# Binding a helix-turn-helix domain from Rhodobacterales

The site on this helix-turn-helix domain-containing protein from Rhodobacterales poses a problem of mixed chemistry. Leucine, methionine and aromatic side chains lie among acidic and basic residues, spread over helices and the loops between them. A binder has to cover the nonpolar surface without stranding charged or hydrogen-bonding groups away from water.

Target sequence: MIADDYRSEQCSLMSLKPDSLLPPDVWQAMRKEAVGHRLALLRRAIGKTPSEMADSLGIERTYWSRFEKGRQGLSDSVAALLTVRYGVTLDFIMLGKWDKLPLDLAEKMRALPPE

The starting design is a 94-residue helical minibinder: DRRERARDYYRGLLYLYYQKFYNNYDDFEEAVADAEDDDDDDDKTKKKKIKKAIKTFKKSLKTLRAKLRALAKAFNQRGPEEFNTFALKFLLEL

Modelled complex:
């Protein structure tokens, strides 16, 4: 009788460690904390509070604040909604690239004072 | 340009799914470490906690693999020059 070999499965899964597979600058740009900072810029440019932003997206009122703080990762459905509704690009949200943003949105975000 | 926007969107989804994979891996690694470091738990309880962590992570991989396969198909059908070799390698290894 073969014993339950969860340790072999644990080791196999641990070997999937992801951090060596992308360039470091790409990896740093897409961390939840970096994404959250850019989501805060977006919300401020739109002119909404975190609660108003959540309401506009049909999500729980606390979730937008969690996204901004890097405590919860952005879902693909919310990401799609942001692109459709506000014209923001996933290149901006995920990688911090400004070059494809609608001009008006980019100008509003660049004009924001530091918090 | 509609084609360029679609390609940029799909590339962004690739990075979003990779971020989710990394965060799920990090949660798995932490759950295993927490289970092994708890001196109050006997071996049976530690085994149960680690098996739960394995089950949770495997479920998340199944979901991400399905999303990555659909994305890779859409991206390859449209000229995959920008498609990250990691995404293909990750998809094949899962």
């Amino acid at each position: 009788m073969i014993a339950d070999d969860y340790r072999s499965e644990q080791c196999s899964l641990m070997s999937l460690k992801p951090d060596s597979l992308l360039p470091p600058d790409v990896w740093q740009a897409m961390r939840k904390e970096a994404v959250g900072h850019r989501l805060a810029l977006l919300r401020r440019a739109i002119g909404k509070t975190p609660s108003e932003m959540a309401d506009s997206l049909g999500i729980e009122r606390t979730y937008w604040s969690r996204f901004e703080k890097g405590r919860q990762g952005l879902s693909d459905s919310v990401a799609a909604l942001l692109t459709v509704r506000y014209g923001v690009t996933l290149d901006f949200i995920m990688l911090g690239k400004w070059d494809k943003l609608p001009l008006d949105l980019a100008e509003k975000m660049r004009a924001l004072p530091p918090e | 340009d509609r084609r360029e926007r679609a390609r940029d969107y799909y590339r962004g989804l690739l990075y979003l799914y990779y971020q989710k994979f990394y965060n799920n891996y990090d949660d798995f690694e932490e759950a295993v470490a927490d289970a092994e470091d708890d001196d109050d738990d006997d071996d049976k309880t530690k085994k149960k906690k680690i098996k739960k962590a394995i089950k949770t992570f495997k479920k998340s991989l199944k979901t991400l693999r399905a999303k990555l396969r659909a994305l890779a198909k859409a991206f390859n059908q449209r000229g995959p020059e920008e498609f990250n070799t990691f995404a293909l390698k990750f998809l094949l290894e899962l």

Structures and outcomes here are all computed, with each verdict resting on a predicted interface and none on an experiment. Every trial mutates the best design so far, called the incumbent, and is compared with it. Mutated positions always belong to the binder.

## 1. Position 15

Changing Y to N at position 15 makes predicted binding far weaker, and the starting design remains the incumbent. Binder Y15, in the first helix, lies against target V26, M30 and L95. With asparagine, the complex cannot be modelled reliably. A short polar amide is probably a poor substitute for a broad ring on this nonpolar patch.

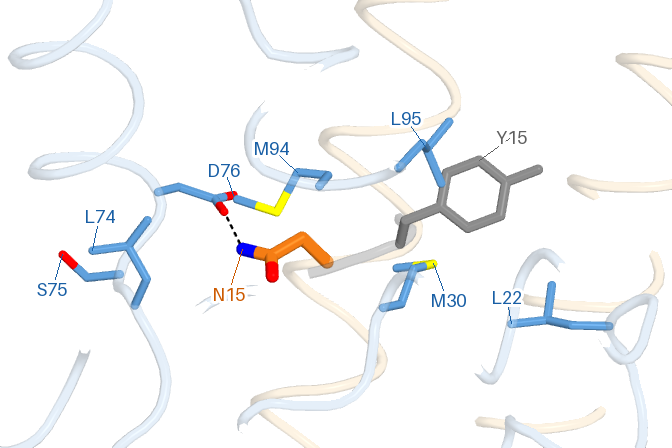
Y to N at position 15 near target L22, M30, M94 and L95, with the old side chain gray, the new one orange and target residues blue. Only one of the repeated predictions is pictured each time, with dashes for its possible hydrogen bonds; the description keeps to bonds found in a majority of the models.

## 2. Position 23

With N to D at position 23, predicted binding is essentially unchanged, so the mutation is not kept. Binder N23, in the first helix, rests against target K32. Aspartate preserves that contact and adds a salt bridge. The attraction may do little more than repay the cost of pulling water away from the charges.

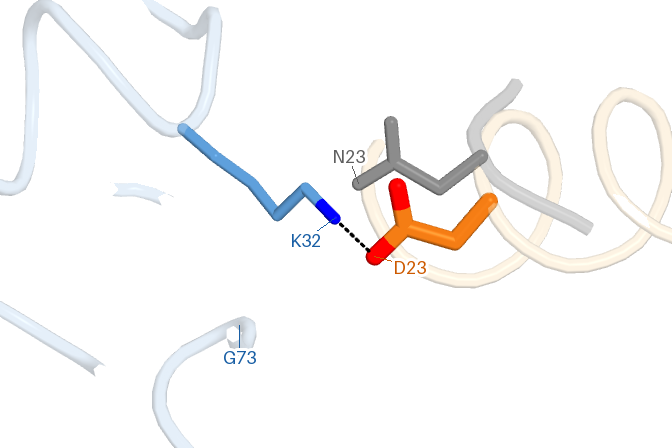
N to D at position 23, with target K32 and G73.

## 3. Position 12

The design with G to Y at position 12 scores far below the incumbent and is dropped. Binder G12, in the first helix, only grazes target L90 and M94, and the tyrosine variant has no dependable binding pose. Glycine probably lets the helix approach the target so closely that there is no room for a ring.

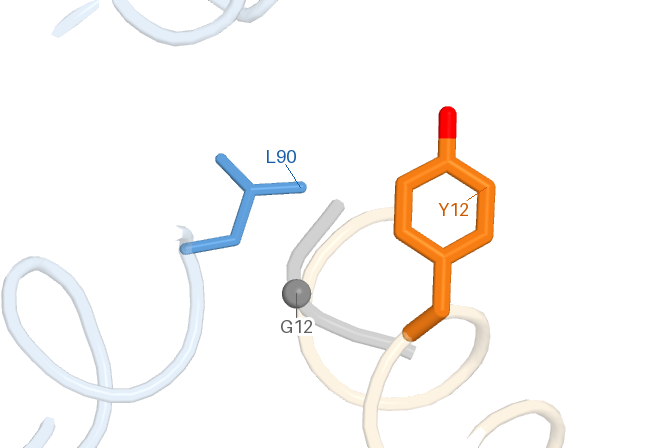
G to Y at position 12, beside target L90.

## 4. Position 18

Mutating Y to A at position 18 improves the modelled interface, and this variant becomes the incumbent. Binder Y18, in the first helix, touches target L22 and W27. The alanine contacts target M30 instead, as does binder Y22 now. One reading is that the ring holds the surfaces apart, while a methyl group lets them settle together. A side chain can make contacts and still be too large.

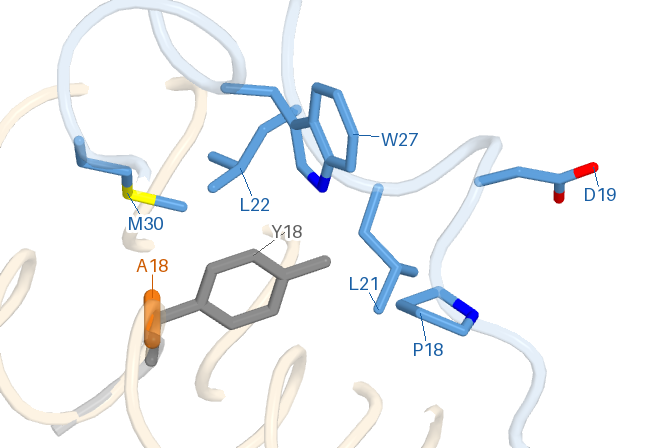
Y to A at position 18, among target P18, L22, W27 and M30.

## 5. Position 29

Replacing E with A at position 29 leaves the modelled interface about level, and the incumbent stays. Both side chains touch target M14 from the first helix. This suggests that the contact needs only the part of the residue nearest the backbone, with the carboxylate contributing little.

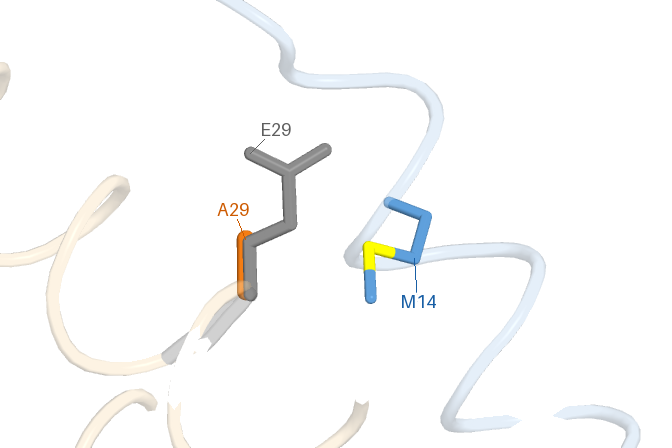
E to A at position 29, next to target M14.

## 6. Position 25

A change of Y to W at position 25 scores about even with the incumbent and is not adopted. Binder Y25, in the first helix, covers target M14, L16, K17 and P18 and hydrogen bonds to the M14 backbone. Tryptophan covers the same residues and bonds to the backbone of target L13 instead. Each offers a flat ring with a hydrogen-bond donor, which may explain why they are interchangeable here.

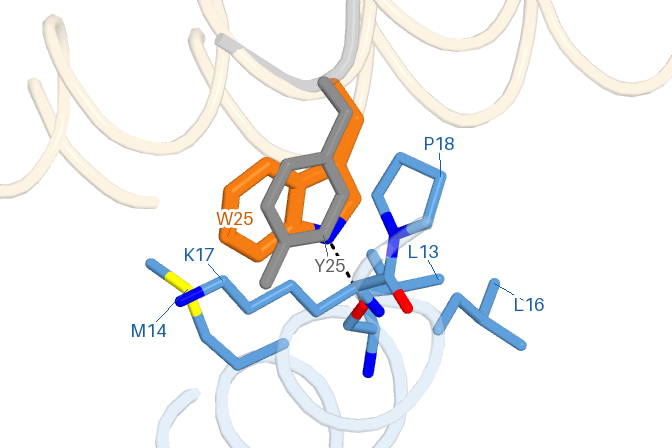
Y to W at position 25, against target L13, M14, L16, K17 and P18.

## 7. Position 16

With L to S at position 16, the modelled interface deteriorates sharply, and the variant is discarded. Binder L16, in the first helix, fits against target L74, D76 and M94. Serine leaves the docking uncertain. Its small, polar side chain probably cannot fill the space that leucine occupies between these residues.

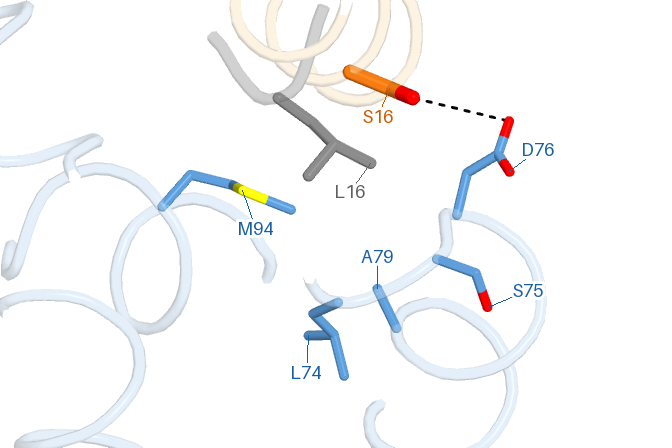
L to S at position 16, near target L74, D76 and M94.

## 8. Position 28

Mutating F to G at position 28 is predicted to diminish binding, so phenylalanine stays. Its ring, on the first helix, rests on target L13 and M14, whereas glycine hardly reaches L13. Contacts shift nearby too, with binder K47 and K51 leaving target Y6. Lost nonpolar coverage is the likely cause, perhaps compounded by glycine's tendency to loosen a helix.

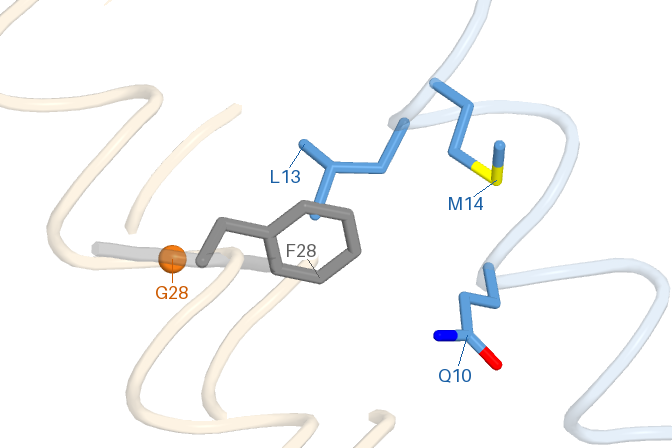
F to G at position 28, with target Q10, L13 and M14.

## 9. Position 83

F to L at position 83 makes no real difference to predicted binding, and the incumbent is retained. Binder F83, in the third helix, touches target L22, while leucine makes no lasting contact with the target. That particular contact appears dispensable.

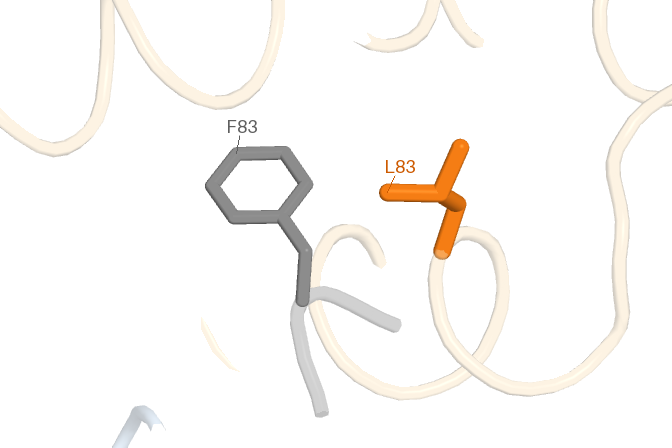
F to L at position 83, with the old binder laid onto the new pose and no target residue close enough to be drawn.

## 10. Positions 32, 51 and 54

Together, V to I at position 32, K to L at position 51 and I to L at position 54 score on a par with the incumbent, and none is kept. In the first helix, residue 32 trades target M14 for Q10. In the second, residue 51 loses a salt bridge to target D4 but stays on Y6, and residue 54 keeps target Y6 and Q10 while leaving E9 and L13. This region seems tolerant, although opposing effects could be cancelling.

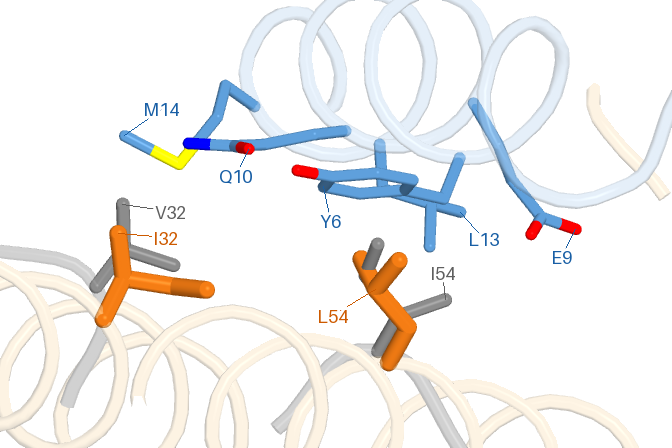
I to L at position 54 and V to I at position 32, near target Y6, E9, Q10, L13 and M14.

## 11. Position 21

The variant with F to L at position 21 is predicted to bind worse and is set aside. Binder F21, in the first helix, spans target L16 and P18, but leucine reaches only P18. Since both side chains are hydrophobic, the ring's reach and flat shape probably make the difference.

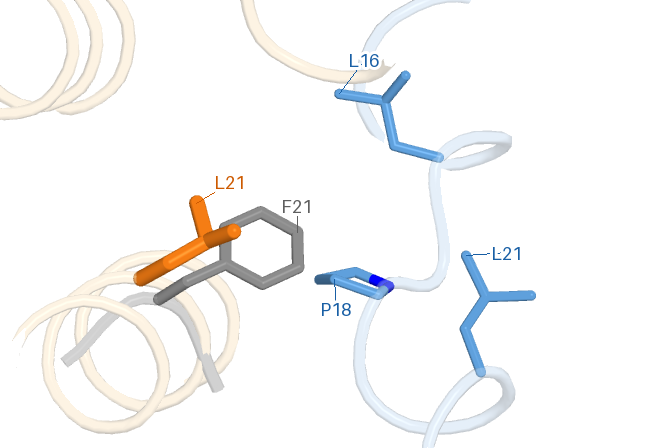
F to L at position 21, with target L16, P18 and L21.

## 12. Positions 17, 21 and 28

Combining Y to R at position 17, F to Q at position 21 and F to I at position 28 gives much weaker predicted binding, and the incumbent stands. These first-helix rings normally engage target D76 (from 17), L16 and P18 (from 21), and L13 and M14 (from 28). Without them, no trustworthy pose emerges. The earlier losses at 21 and 28 make those positions suspects, but the blame cannot be apportioned.

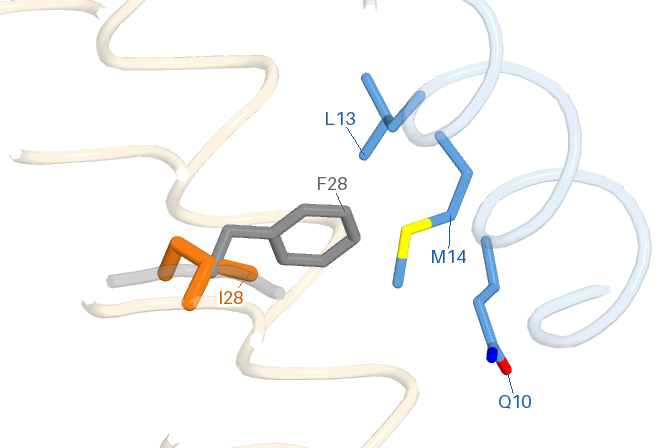
F to I at position 28 near target Q10, L13 and M14, with the variant laid onto the earlier design's pose.

## 13. Position 25

Y to Q at position 25 scores well below the incumbent, a large loss that is not carried forward. Tyrosine's backbone hydrogen bond and its coverage of target M14, L16, K17 and P18 give way to faint contact with target Q10 and M14. The pose shifts, and binder A18 and Y22 both leave target M30. Glutamine can donate hydrogen bonds too, so the tolerance of tryptophan points to a need for a large ring.

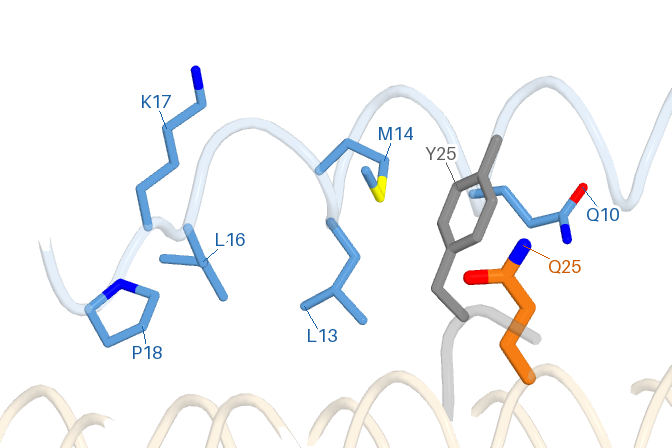
Y to Q at position 25, near target Q10, M14, L16, K17 and P18.

## 14. Position 93

Changing E to H at position 93 is predicted to boost binding, making this the new incumbent. Binder E93, in the third helix, touches target L16. Histidine keeps that contact and adds a hydrogen bond to the L16 backbone, while binder Y15 and F86 gain contact with target L22. Unlike a charged glutamate, histidine can donate a hydrogen bond, and its ring probably sits more comfortably beside leucine. Binder A18 loses target M30, so that contact seems inessential.

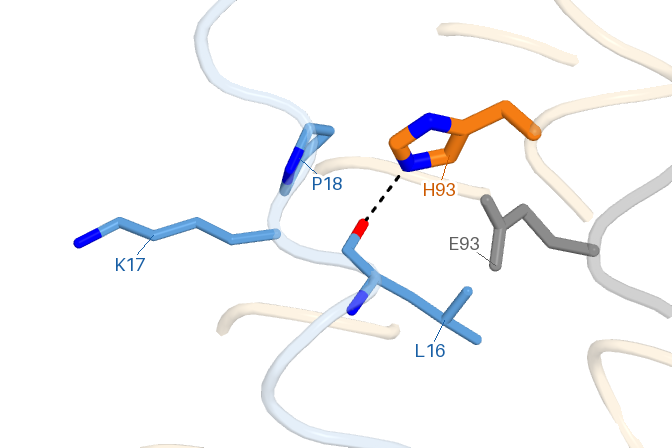
E to H at position 93 near target L16, K17 and P18, with the old binder laid onto the new pose.

## 15. Positions 13, 25 and 29

With L to M at position 13, Y to W at position 25 and E to A at position 29, predicted binding is stronger, and all three pass into the incumbent. Binder L13, in the first helix, touches only target L90, whereas the longer, flexible methionine also reaches target D76, A79 and A80. Binder W25 keeps tyrosine's footprint and hydrogen bonds to the backbones of both target L13 and M14. Binder A29 stays on target M14.

The mutations at 25 and 29 are each neutral alone on an earlier incumbent, which makes methionine a plausible contributor. It is never tested by itself, however, so the credit belongs to the combination.

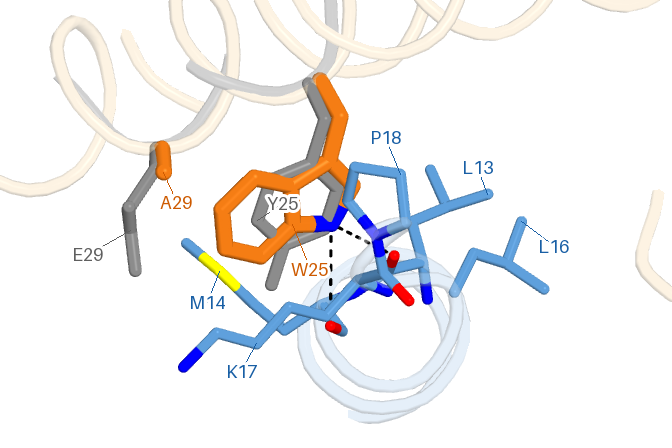
Y to W at position 25 and E to A at position 29, with target L13, M14, L16, K17 and P18.

## 16. Position 70

Predicted binding holds steady with A to K at position 70, and the mutation is left out. Neither residue makes a persistent target contact from this spot in the second helix, so the added charge apparently has no partner to exploit.

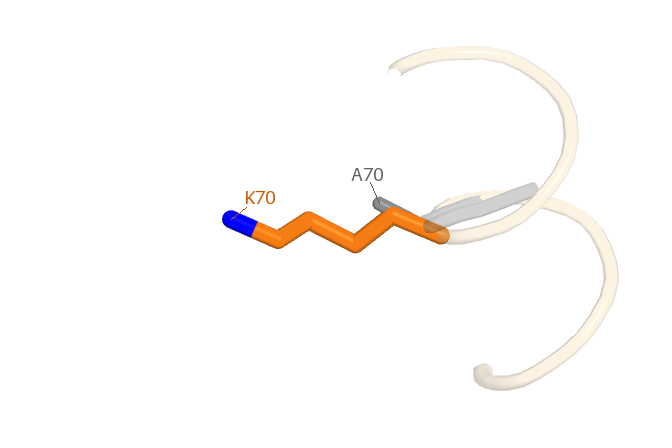
A to K at position 70, with no target residue close enough to be drawn.

## 17. Positions 9, 17 and 21

The modelled interface deteriorates with Y to F at position 9, Y to Q at position 17 and F to L at position 21, so the incumbent remains. All lie in the first helix. Binder F9 retains target A80 and L90 and adds T83. Binder Q17 preserves the hydrogen bond to target D76 but not the packing against it. Binder L21 keeps target P18 and loses target L16 and L21. That last mutation is unfavorable alone in trial 11 and could account for the decline, leaving the other two unresolved.

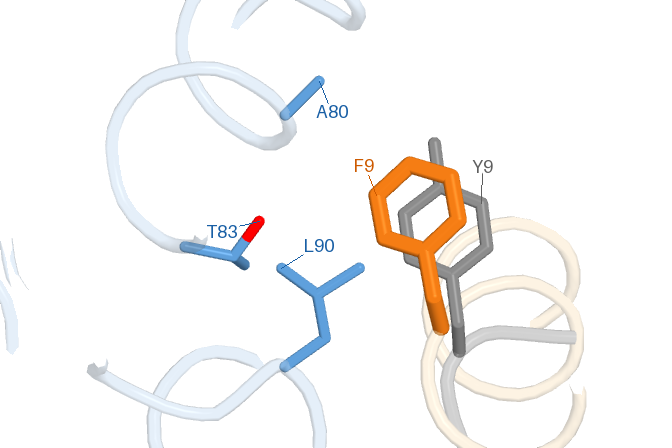
Y to F at position 9, near target A80, T83 and L90.

## 18. Position 23

On the present incumbent, N to D at position 23 is predicted to bind worse and is not retained. Aspartate again adds a salt bridge to target K32. Elsewhere, binder A18, Q19 and K20 lose packing on target W27, M30 and S75 respectively, although other contacts form. These exchanges do not clearly explain the decline. The same mutation is neutral in trial 2, so its effect appears to depend on the surrounding design.

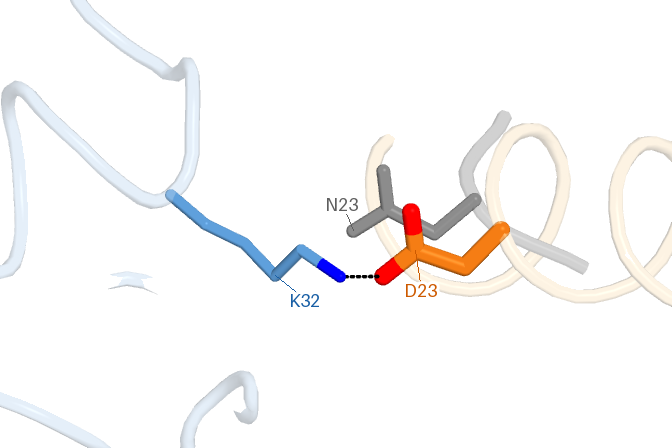
N to D at position 23, beside target K32.

## 19. Position 19

The variant with Q to M at position 19 scores much like the incumbent, which stays in place. Binder Q19, in the first helix, hydrogen bonds to the backbone of target M30 and touches M30 and M94. Methionine gives up the bond and the M94 contact, lying against target W27 and M30. The new nonpolar contact may roughly offset those losses.

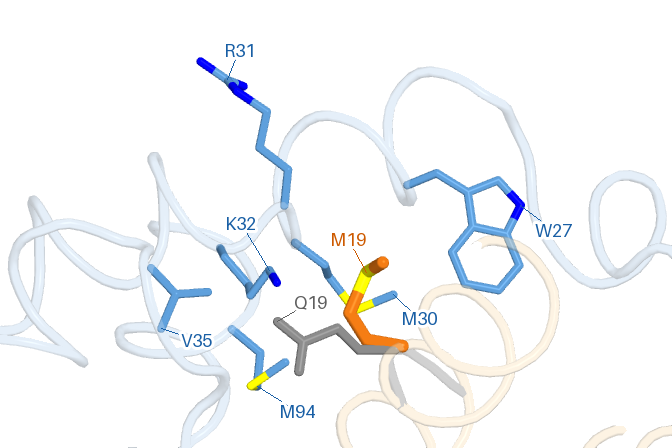
Q to M at position 19, among target W27, M30, K32 and M94.

## What the target asks of a binder

The best design overall comes from trial 15: DRRERARDYYRGMLYLYAQKFYNNWDDFAEAVADAEDDDDDDDKTKKKKIKKAIKTFKKSLKTLRAKLRALAKAFNQRGPEEFNTFALKFLLHL

It carries L to M at position 13, Y to A at 18, Y to W at 25, E to A at 29 and E to H at 93. Its interface is modelled with confidence, and it scores far above the starting design.

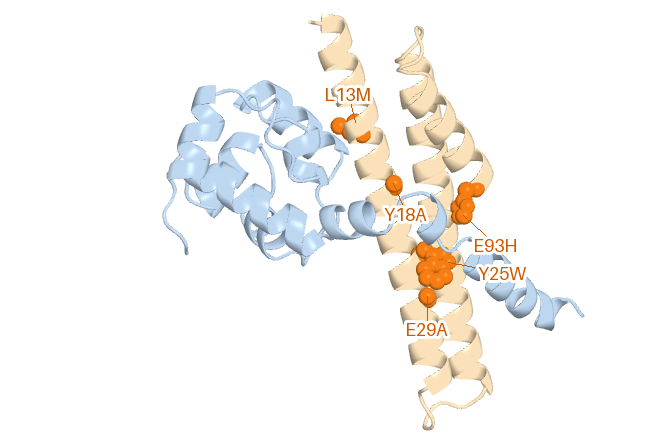
The whole final complex, with the target pale blue, the binder pale orange and the side chains that differ from the start as orange spheres.

The predictions favor an interface carried by the binder's first helix. Binder Y15 covers target L22, M30 and L95, and binder L16 fits against target D76 and M94. A row of rings follows the target from L13 to P18, with phenylalanine at binder positions 21 and 28 and tyrosine or tryptophan at 25. Small residues are favored between these anchors, namely glycine at 12 and alanine at 18.

Histidine at binder position 93 is favored for packing and backbone hydrogen bonding around target L16. Methionine at 13 reaches toward target A79 and A80, though its support comes only from a combination. Binder positions 19, 29, 70 and 83 tolerate the substitutions tried.

The predictions argue against small or polar replacements at 15, 16 and 25, against shrinking the side chain at 21 or removing it at 28, and against bulky rings at 12 and 18. They also give no reason to add aspartate at 23, whose salt bridge to target K32 brings no modelled gain.